# Reviewing a nanobody against a Bifidobacterium DUF600 protein

The target was a DUF600 family protein from Bifidobacterium, possibly a single domain of it.

Target sequence: MNDIEMVQGIFPIIAQRLPKNWQRMVFRASYGEDAYSMEYYVRKSNGVFIQCFEMPGVKEDNLLSDFVTMDKMIEGYRRSLDKKDLWWRMTLAVNADGTFKVDYDYDQIEEADDTWEARYLK

The binder was a 124-residue nanobody, numbered sequentially along its chain rather than by an antibody scheme.

Starting sequence: DVQLVESGGGLVHPGGSLRLSCAASGRTFSIIDMGWFRQAPGKDREFVAAIFRSLDYTYYADSVQGRFTISRDNDKNSVYLQMNSLKPEDTAVYYCAALVHFAVSRRAGNWDYWGRGTQVTVSS

Predicted complex (target, then binder):
Amino acid sequence: MNDIEMVQGIFPIIAQRLPKNWQRMVFRASYGEDAYSMEYYVRKSNGVFIQCFEMPGVKEDNLLSDFVTMDKMIEGYRRSLDKKDLWWRMTLAVNADGTFKVDYDYDQIEEADDTWEARYLK
Amino acid sequence: DVQLVESGGGLVHPGGSLRLSCAASGRTFSIIDMGWFRQAPGKDREFVAAIFRSLDYTYYADSVQGRFTISRDNDKNSVYLQMNSLKPEDTAVYYCAALVHFAVSRRAGNWDYWGRGTQVTVSS
């Protein structure tokens, strides 16, 4: 599996939860020794990002189940990588016009959340 | 704020059983996972078991798989650790922990809130 196939697997899972009129979604997955975490943020035309657990009408158990399912796809891709290519954080940004970007960070996370947010939540 | 209070620790013979409880209070609606860690003297705090509040999903350290069972009672904002077939190496202070964001993590440093711990001693 390559990273495009992985993105094609996880984005529909996210997309089914997004409010109508969403304009930008930014997903972050972090992987470490014996741990992973995930979250995403969505913005509508008002320019304000809301966190996935704060989306109106979306139940917590559905989001948790989504993330467990998405982990299998993301981890499947990560396991295929050589050690030198093993990233610690993936960021997927998708716009409503169909454009998207996937970025990877290879260093252990020393960056504060504010720096990541400033880079992506705009 | 989330406060966590453990109970149920004690002294037990090898092969015996104990049931630990952890009651959460405060902003309990924000809790995503609850779990248990333990720390033996002179060792780092190690993962034992975890459960999501809103999903039937549990995960365990290899050393306790098949012997320990984590469960929850959401009406009481509580989690439980049933410990069977206890061994001397299970002797430790057991800590309840909570996550207020989505993570599957066996690393103590990723967990947001902690209880004060309860002692479990397995000895003849």

The site on the target combined loop residues E33 and D34, a strand from A35 to M38, and helical residues F53, E60, D61, L64, S65, F67 and V68. All structures, and every verdict on binding, were computed rather than measured. Each step mutated the current lead, initially the starting design, and was compared with it.

## 1. Positions 31 and 107

I to F at position 31, with R to T at position 107, came out behind in the prediction. In CDR1, I31 had grazed target E60, whereas F31 made no steady contact. In CDR3, R107 had rested against target E33, while T107 only brushed target D34 and A35. Losing a positive charge beside an acidic loop may have hurt, but neither mutation was isolated.

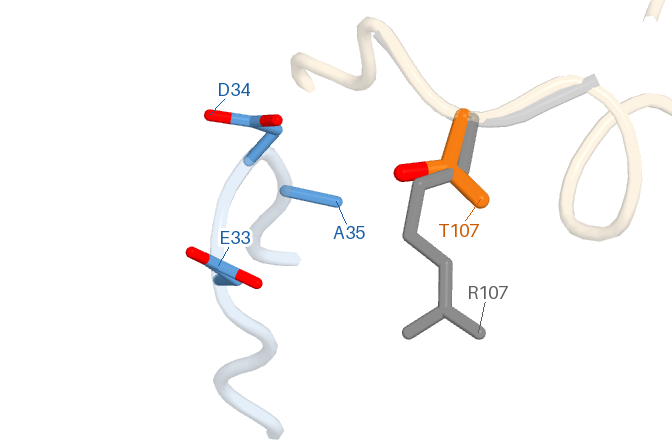
R to T at position 107 near target E33, D34 and A35, with the old side chain gray, the new one orange and target residues blue. In every panel, a dashed line is a polar contact in that particular model; the text goes by what most predictions agree on, which may be fewer bonds.

## 2. Position 102

With F to V at position 102, predicted affinity fell sharply. This CDR3 ring had bridged the target's strand (Y36, S37, M38) and helical residues (F53, L64, F67). The variant could not be placed reliably on the target. Valine is hydrophobic too, but was probably too short to span this largely nonpolar patch.

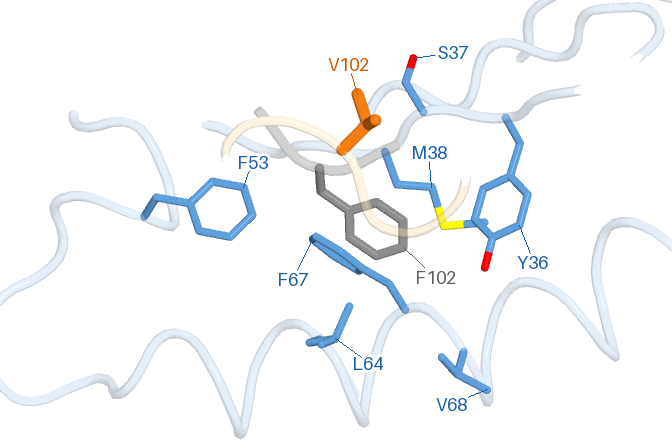
F to V at position 102, among target Y36, M38, F53, L64 and F67.

## 3. Position 32

I to T at position 32 was computed to be strongly unfavorable. I32, in CDR1, had lain against target F53, and the variant had no dependable binding mode. Threonine keeps isoleucine's branching but is smaller and carries a hydroxyl, likely a poor partner for that nonpolar ring.

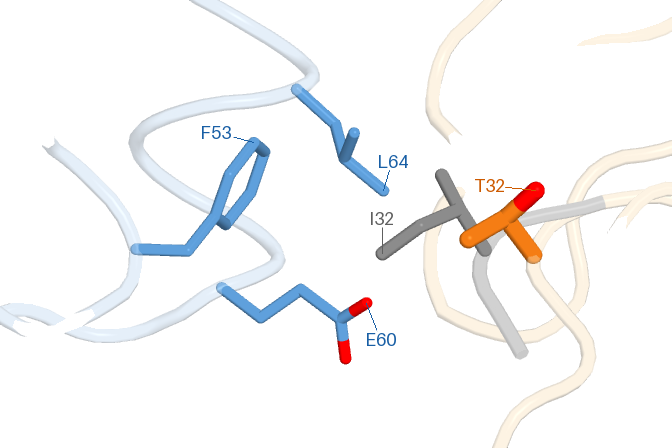
I to T at position 32, with target F53, E60 and L64.

## 4. Position 102

Computed binding went far down with F to K at position 102. The ring's contacts with strand and helices gave way to an uncertain placement. Lysine has the length valine lacked, but lacks a broad flat face and would presumably bury a charge among nonpolar groups.

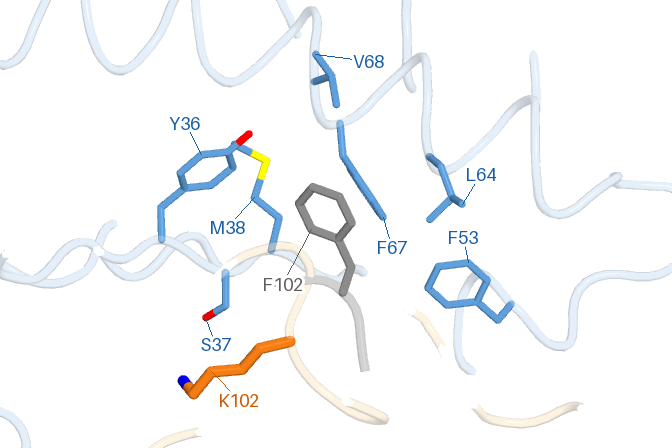
F to K at position 102, overlaid on the current lead's pose near target M38, F53, L64 and F67.

## 5. Positions 102 and 104

F to G at position 102 and V to S at position 104 made the modelled interaction much weaker. V104 had leaned on target Y36 and formed a backbone hydrogen bond with it. No trustworthy complex emerged. Removing the F102 ring could have been enough, so serine's own effect remained unknown.

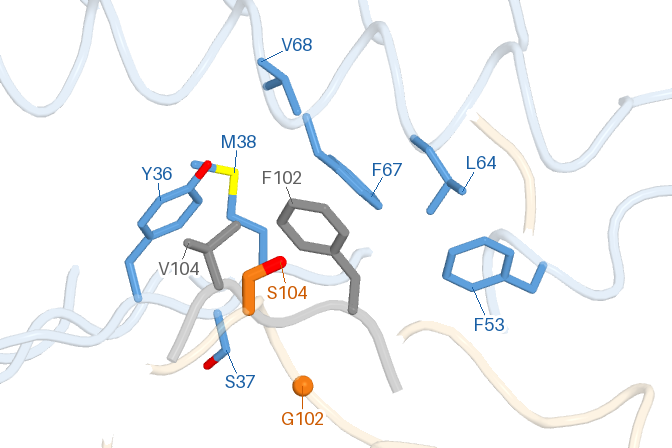
F to G at position 102 and V to S at position 104, overlaid on the current lead's pose near target Y36, M38 and F53.

## 6. Position 104

V to F at position 104 came out far behind in the prediction, and its position on the target was unresolved. Valine's branched side chain favors an extended backbone, which suited pairing with target Y36. A bulky ring may have crowded that pairing.

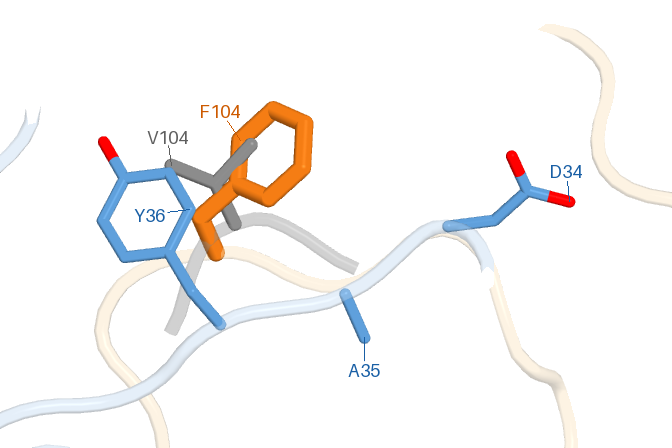
V to F at position 104, overlaid on the current lead's pose beside target D34, A35 and Y36.

## 7. Position 107

Predicted affinity dropped steeply after R to P at position 107. Arginine had touched target E33, while the proline variant found no convincing arrangement. Proline removes the charge and restricts the backbone, which may have disturbed the hydrogen bond from neighboring R106 to target D34.

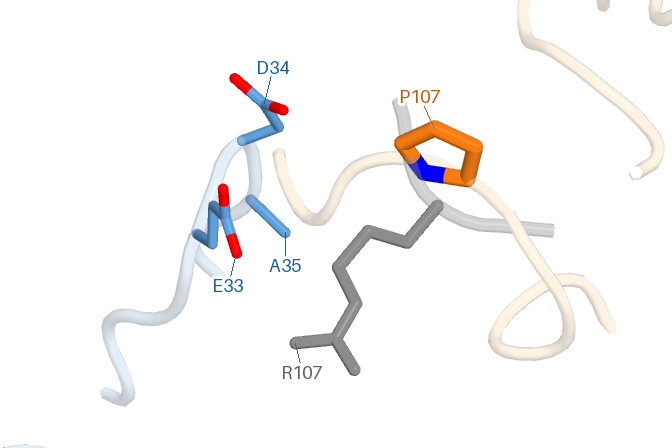
R to P at position 107, overlaid on the current lead's pose near target E33, D34 and A35.

## 8. Positions 29 and 52

F to S at position 29 and F to L at position 52 were together computed to be favorable, and this variant became the current lead. Neither residue at CDR1 position 29 held a steady target contact. In CDR2, L52 sat against target L64 as F52 had, so this nonpolar contact did not require a ring. The contacts did not explain the gain.

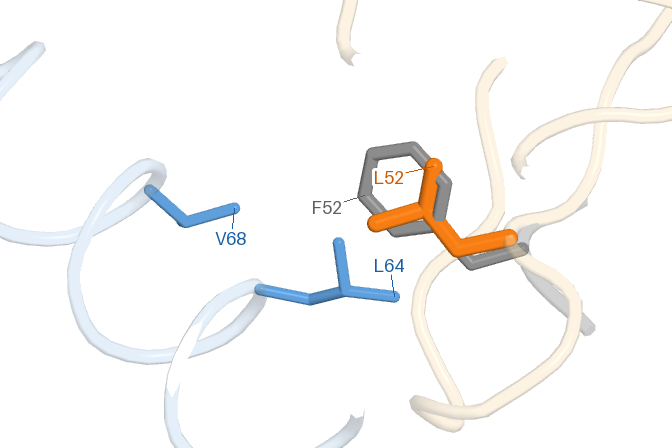
F to L at position 52, with target L64 and V68.

## 9. Position 103

A to I at position 103 made the modelled interaction far weaker. The small CDR3 methyl group had fitted against target S37, and the variant could not be positioned with confidence. Room was probably limited where the two backbones ran close together.

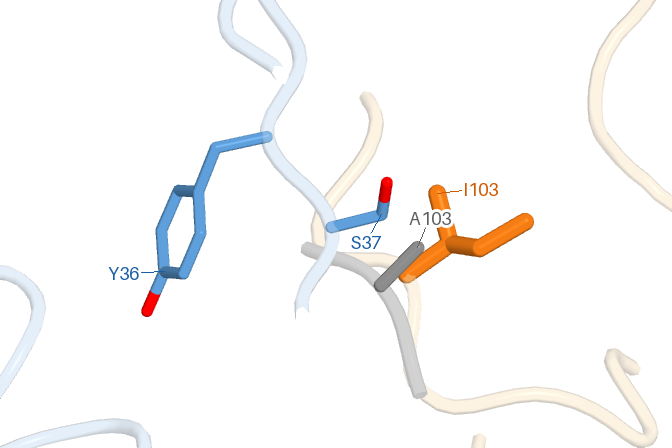
A to I at position 103, beside target Y36 and S37.

## 10. Positions 55 and 101

Computed binding went up with L to I at position 55 and H to R at position 101, and both were carried forward. In CDR2, L55 had touched target L64 and S65, whereas I55 touched D61 and L64. CDR3 position 101 had no steady contact either way. A better fit on the helix was plausible, as was longer-range attraction between arginine and the acidic target, but neither was tested alone.

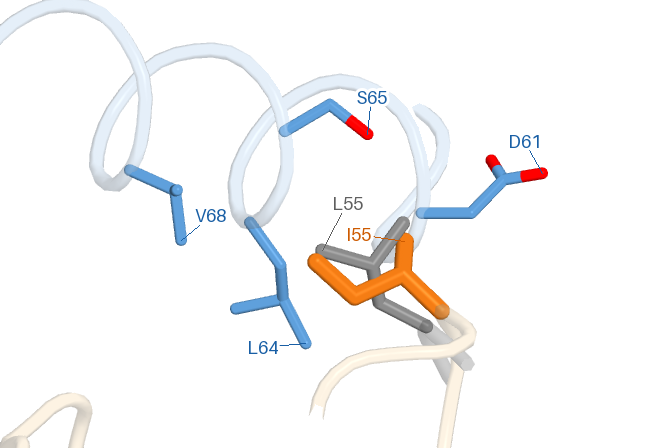
L to I at position 55, with target D61, L64, S65 and V68.

## 11. Positions 31 and 55

I to L at position 31, with I to T at position 55, fell far behind the current lead in the prediction. Position 31 had no lasting target contact before or after, and T55 still reached target D61 and L64. Threonine may have covered L64 less well, though the unchanged contacts could not show which mutation mattered.

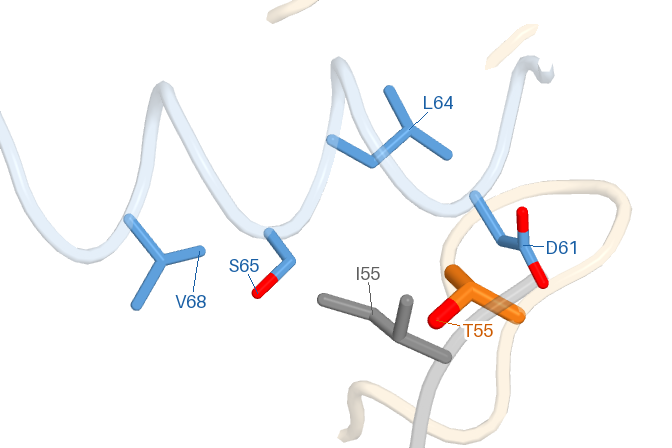
I to T at position 55, with target D61, L64, S65 and V68.

## 12. Position 103

A to I at position 103, now on the updated lead, lowered predicted affinity. This time the complex could be modelled, with I103 against target S37 as alanine had been. The extra bulk gained no new partner, again suggesting a snug spot.

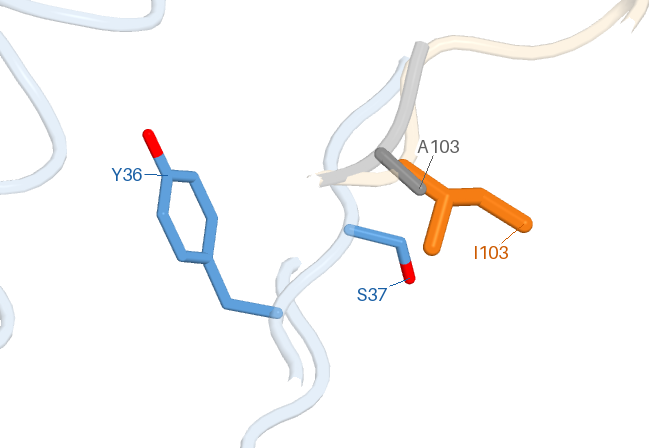
A to I at position 103 in the updated lead, beside target Y36 and S37.

## 13. Positions 103 and 105

A to L at position 103 and S to R at position 105 were computed to be highly unfavorable. The small originals had rested on target S37 and A35 respectively, and the variant had no reliable placement. Crowding along the strand was a likely cause, though either mutation could have been responsible.

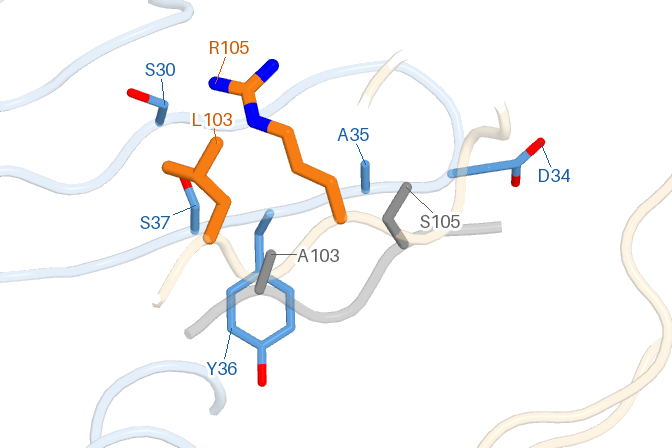
A to L at position 103 and S to R at position 105, overlaid on the current lead's pose near target A35, Y36 and S37.

## 14. Positions 106 and 107

The modelled interaction got weaker with R to I at position 106 and R to G at position 107. I106 kept both the contact and the backbone hydrogen bond with target D34. R107 had lightly touched target E33 and D34, while G107 only skimmed D34. Since the backbone pairing survived, the loss may have come from removing positive charge beside the acidic loop.

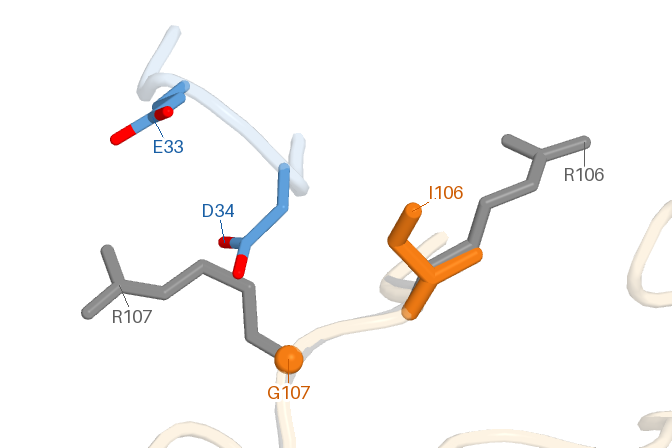
R to I at position 106 and R to G at position 107, with target E33 and D34.

## 15. Positions 55 and 100

After I to L at position 55 and V to G at position 100, computed binding went down heavily. L55 exchanged target D61 for S65 and kept L64, as in the starting design. CDR3 position 100 made no steady contact in either form, but glycine may have loosened the loop that presents F102. The two effects could not be separated.

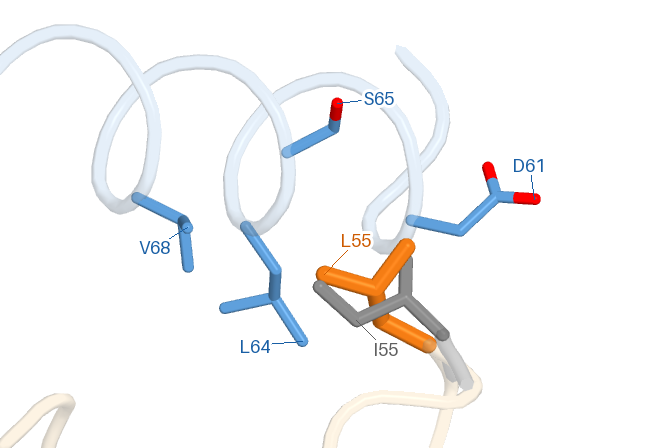
I to L at position 55, with target D61, L64, S65 and V68.

## 16. Position 33

D to G at position 33 raised predicted affinity, and the variant became the current lead. Neither residue at this CDR1 position touched the target steadily, so contacts offered no explanation. Removing a negative charge may have eased repulsion from the acidic target, or glycine may have let neighboring I32 settle better.

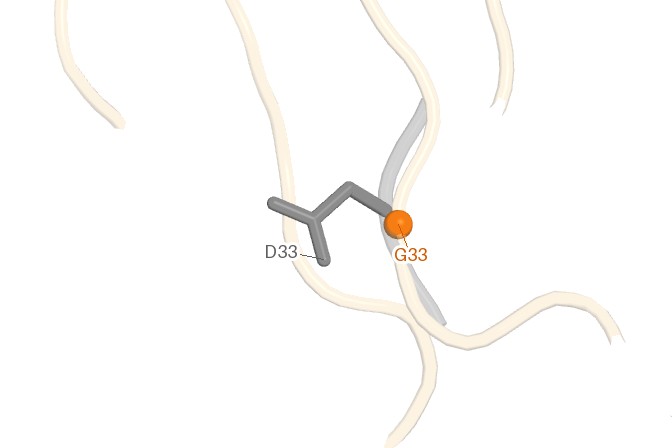
D to G at position 33, with no target residue close enough to be drawn.

## The final design

The best design came from step 16 and carried S29, G33, L52, I55 and R101. It came out far ahead of the start in the prediction, with a confidently modelled interface.

Final sequence: DVQLVESGGGLVHPGGSLRLSCAASGRTSSIIGMGWFRQAPGKDREFVAAILRSIDYTYYADSVQGRFTISRDNDKNSVYLQMNSLKPEDTAVYYCAALVRFAVSRRAGNWDYWGRGTQVTVSS

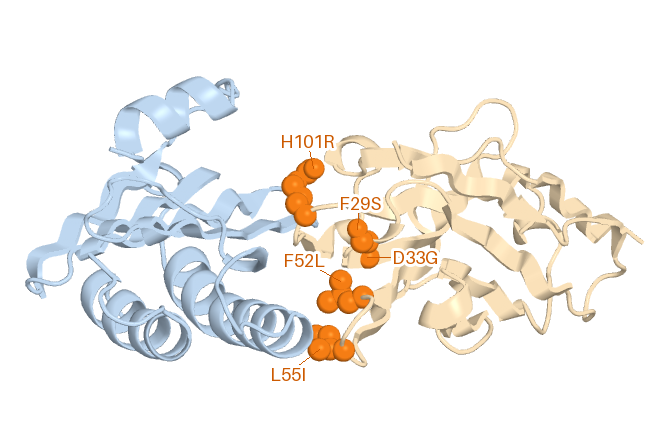
The final complex, with the target pale blue, the binder pale orange and side chains that differ from the start as orange spheres.

## What this target wanted from a binder

The predictions favored a large aromatic side chain at binder position 102, against target Y36, M38, F53, L64 and F67, and a nonpolar I32 against target F53 and L64. They favored compact residues along the strand, with A103, V104 and S105 facing target S37, Y36 and A35. In the final model, binder F102, V104 and R106 formed backbone hydrogen bonds with target M38, Y36 and D34 respectively.

On the helical side, the favored design set aliphatic L52 and I55 against target L64, and Y57 against target V68. It met the acidic edges with salt bridges from R53 to target E60 and from R107 to target E33, plus a hydrogen bond from S54 to target E60. Binder positions 53, 54 and 57 were never varied, so their preferences remained untested.

The predictions disfavored small or charged residues at 102, threonine at 32, added bulk at 103 or 104, and proline at 107. Less directly, they argued against stripping positive charge from 106 and 107, and away from the contact surface they preferred glycine to aspartate at 33.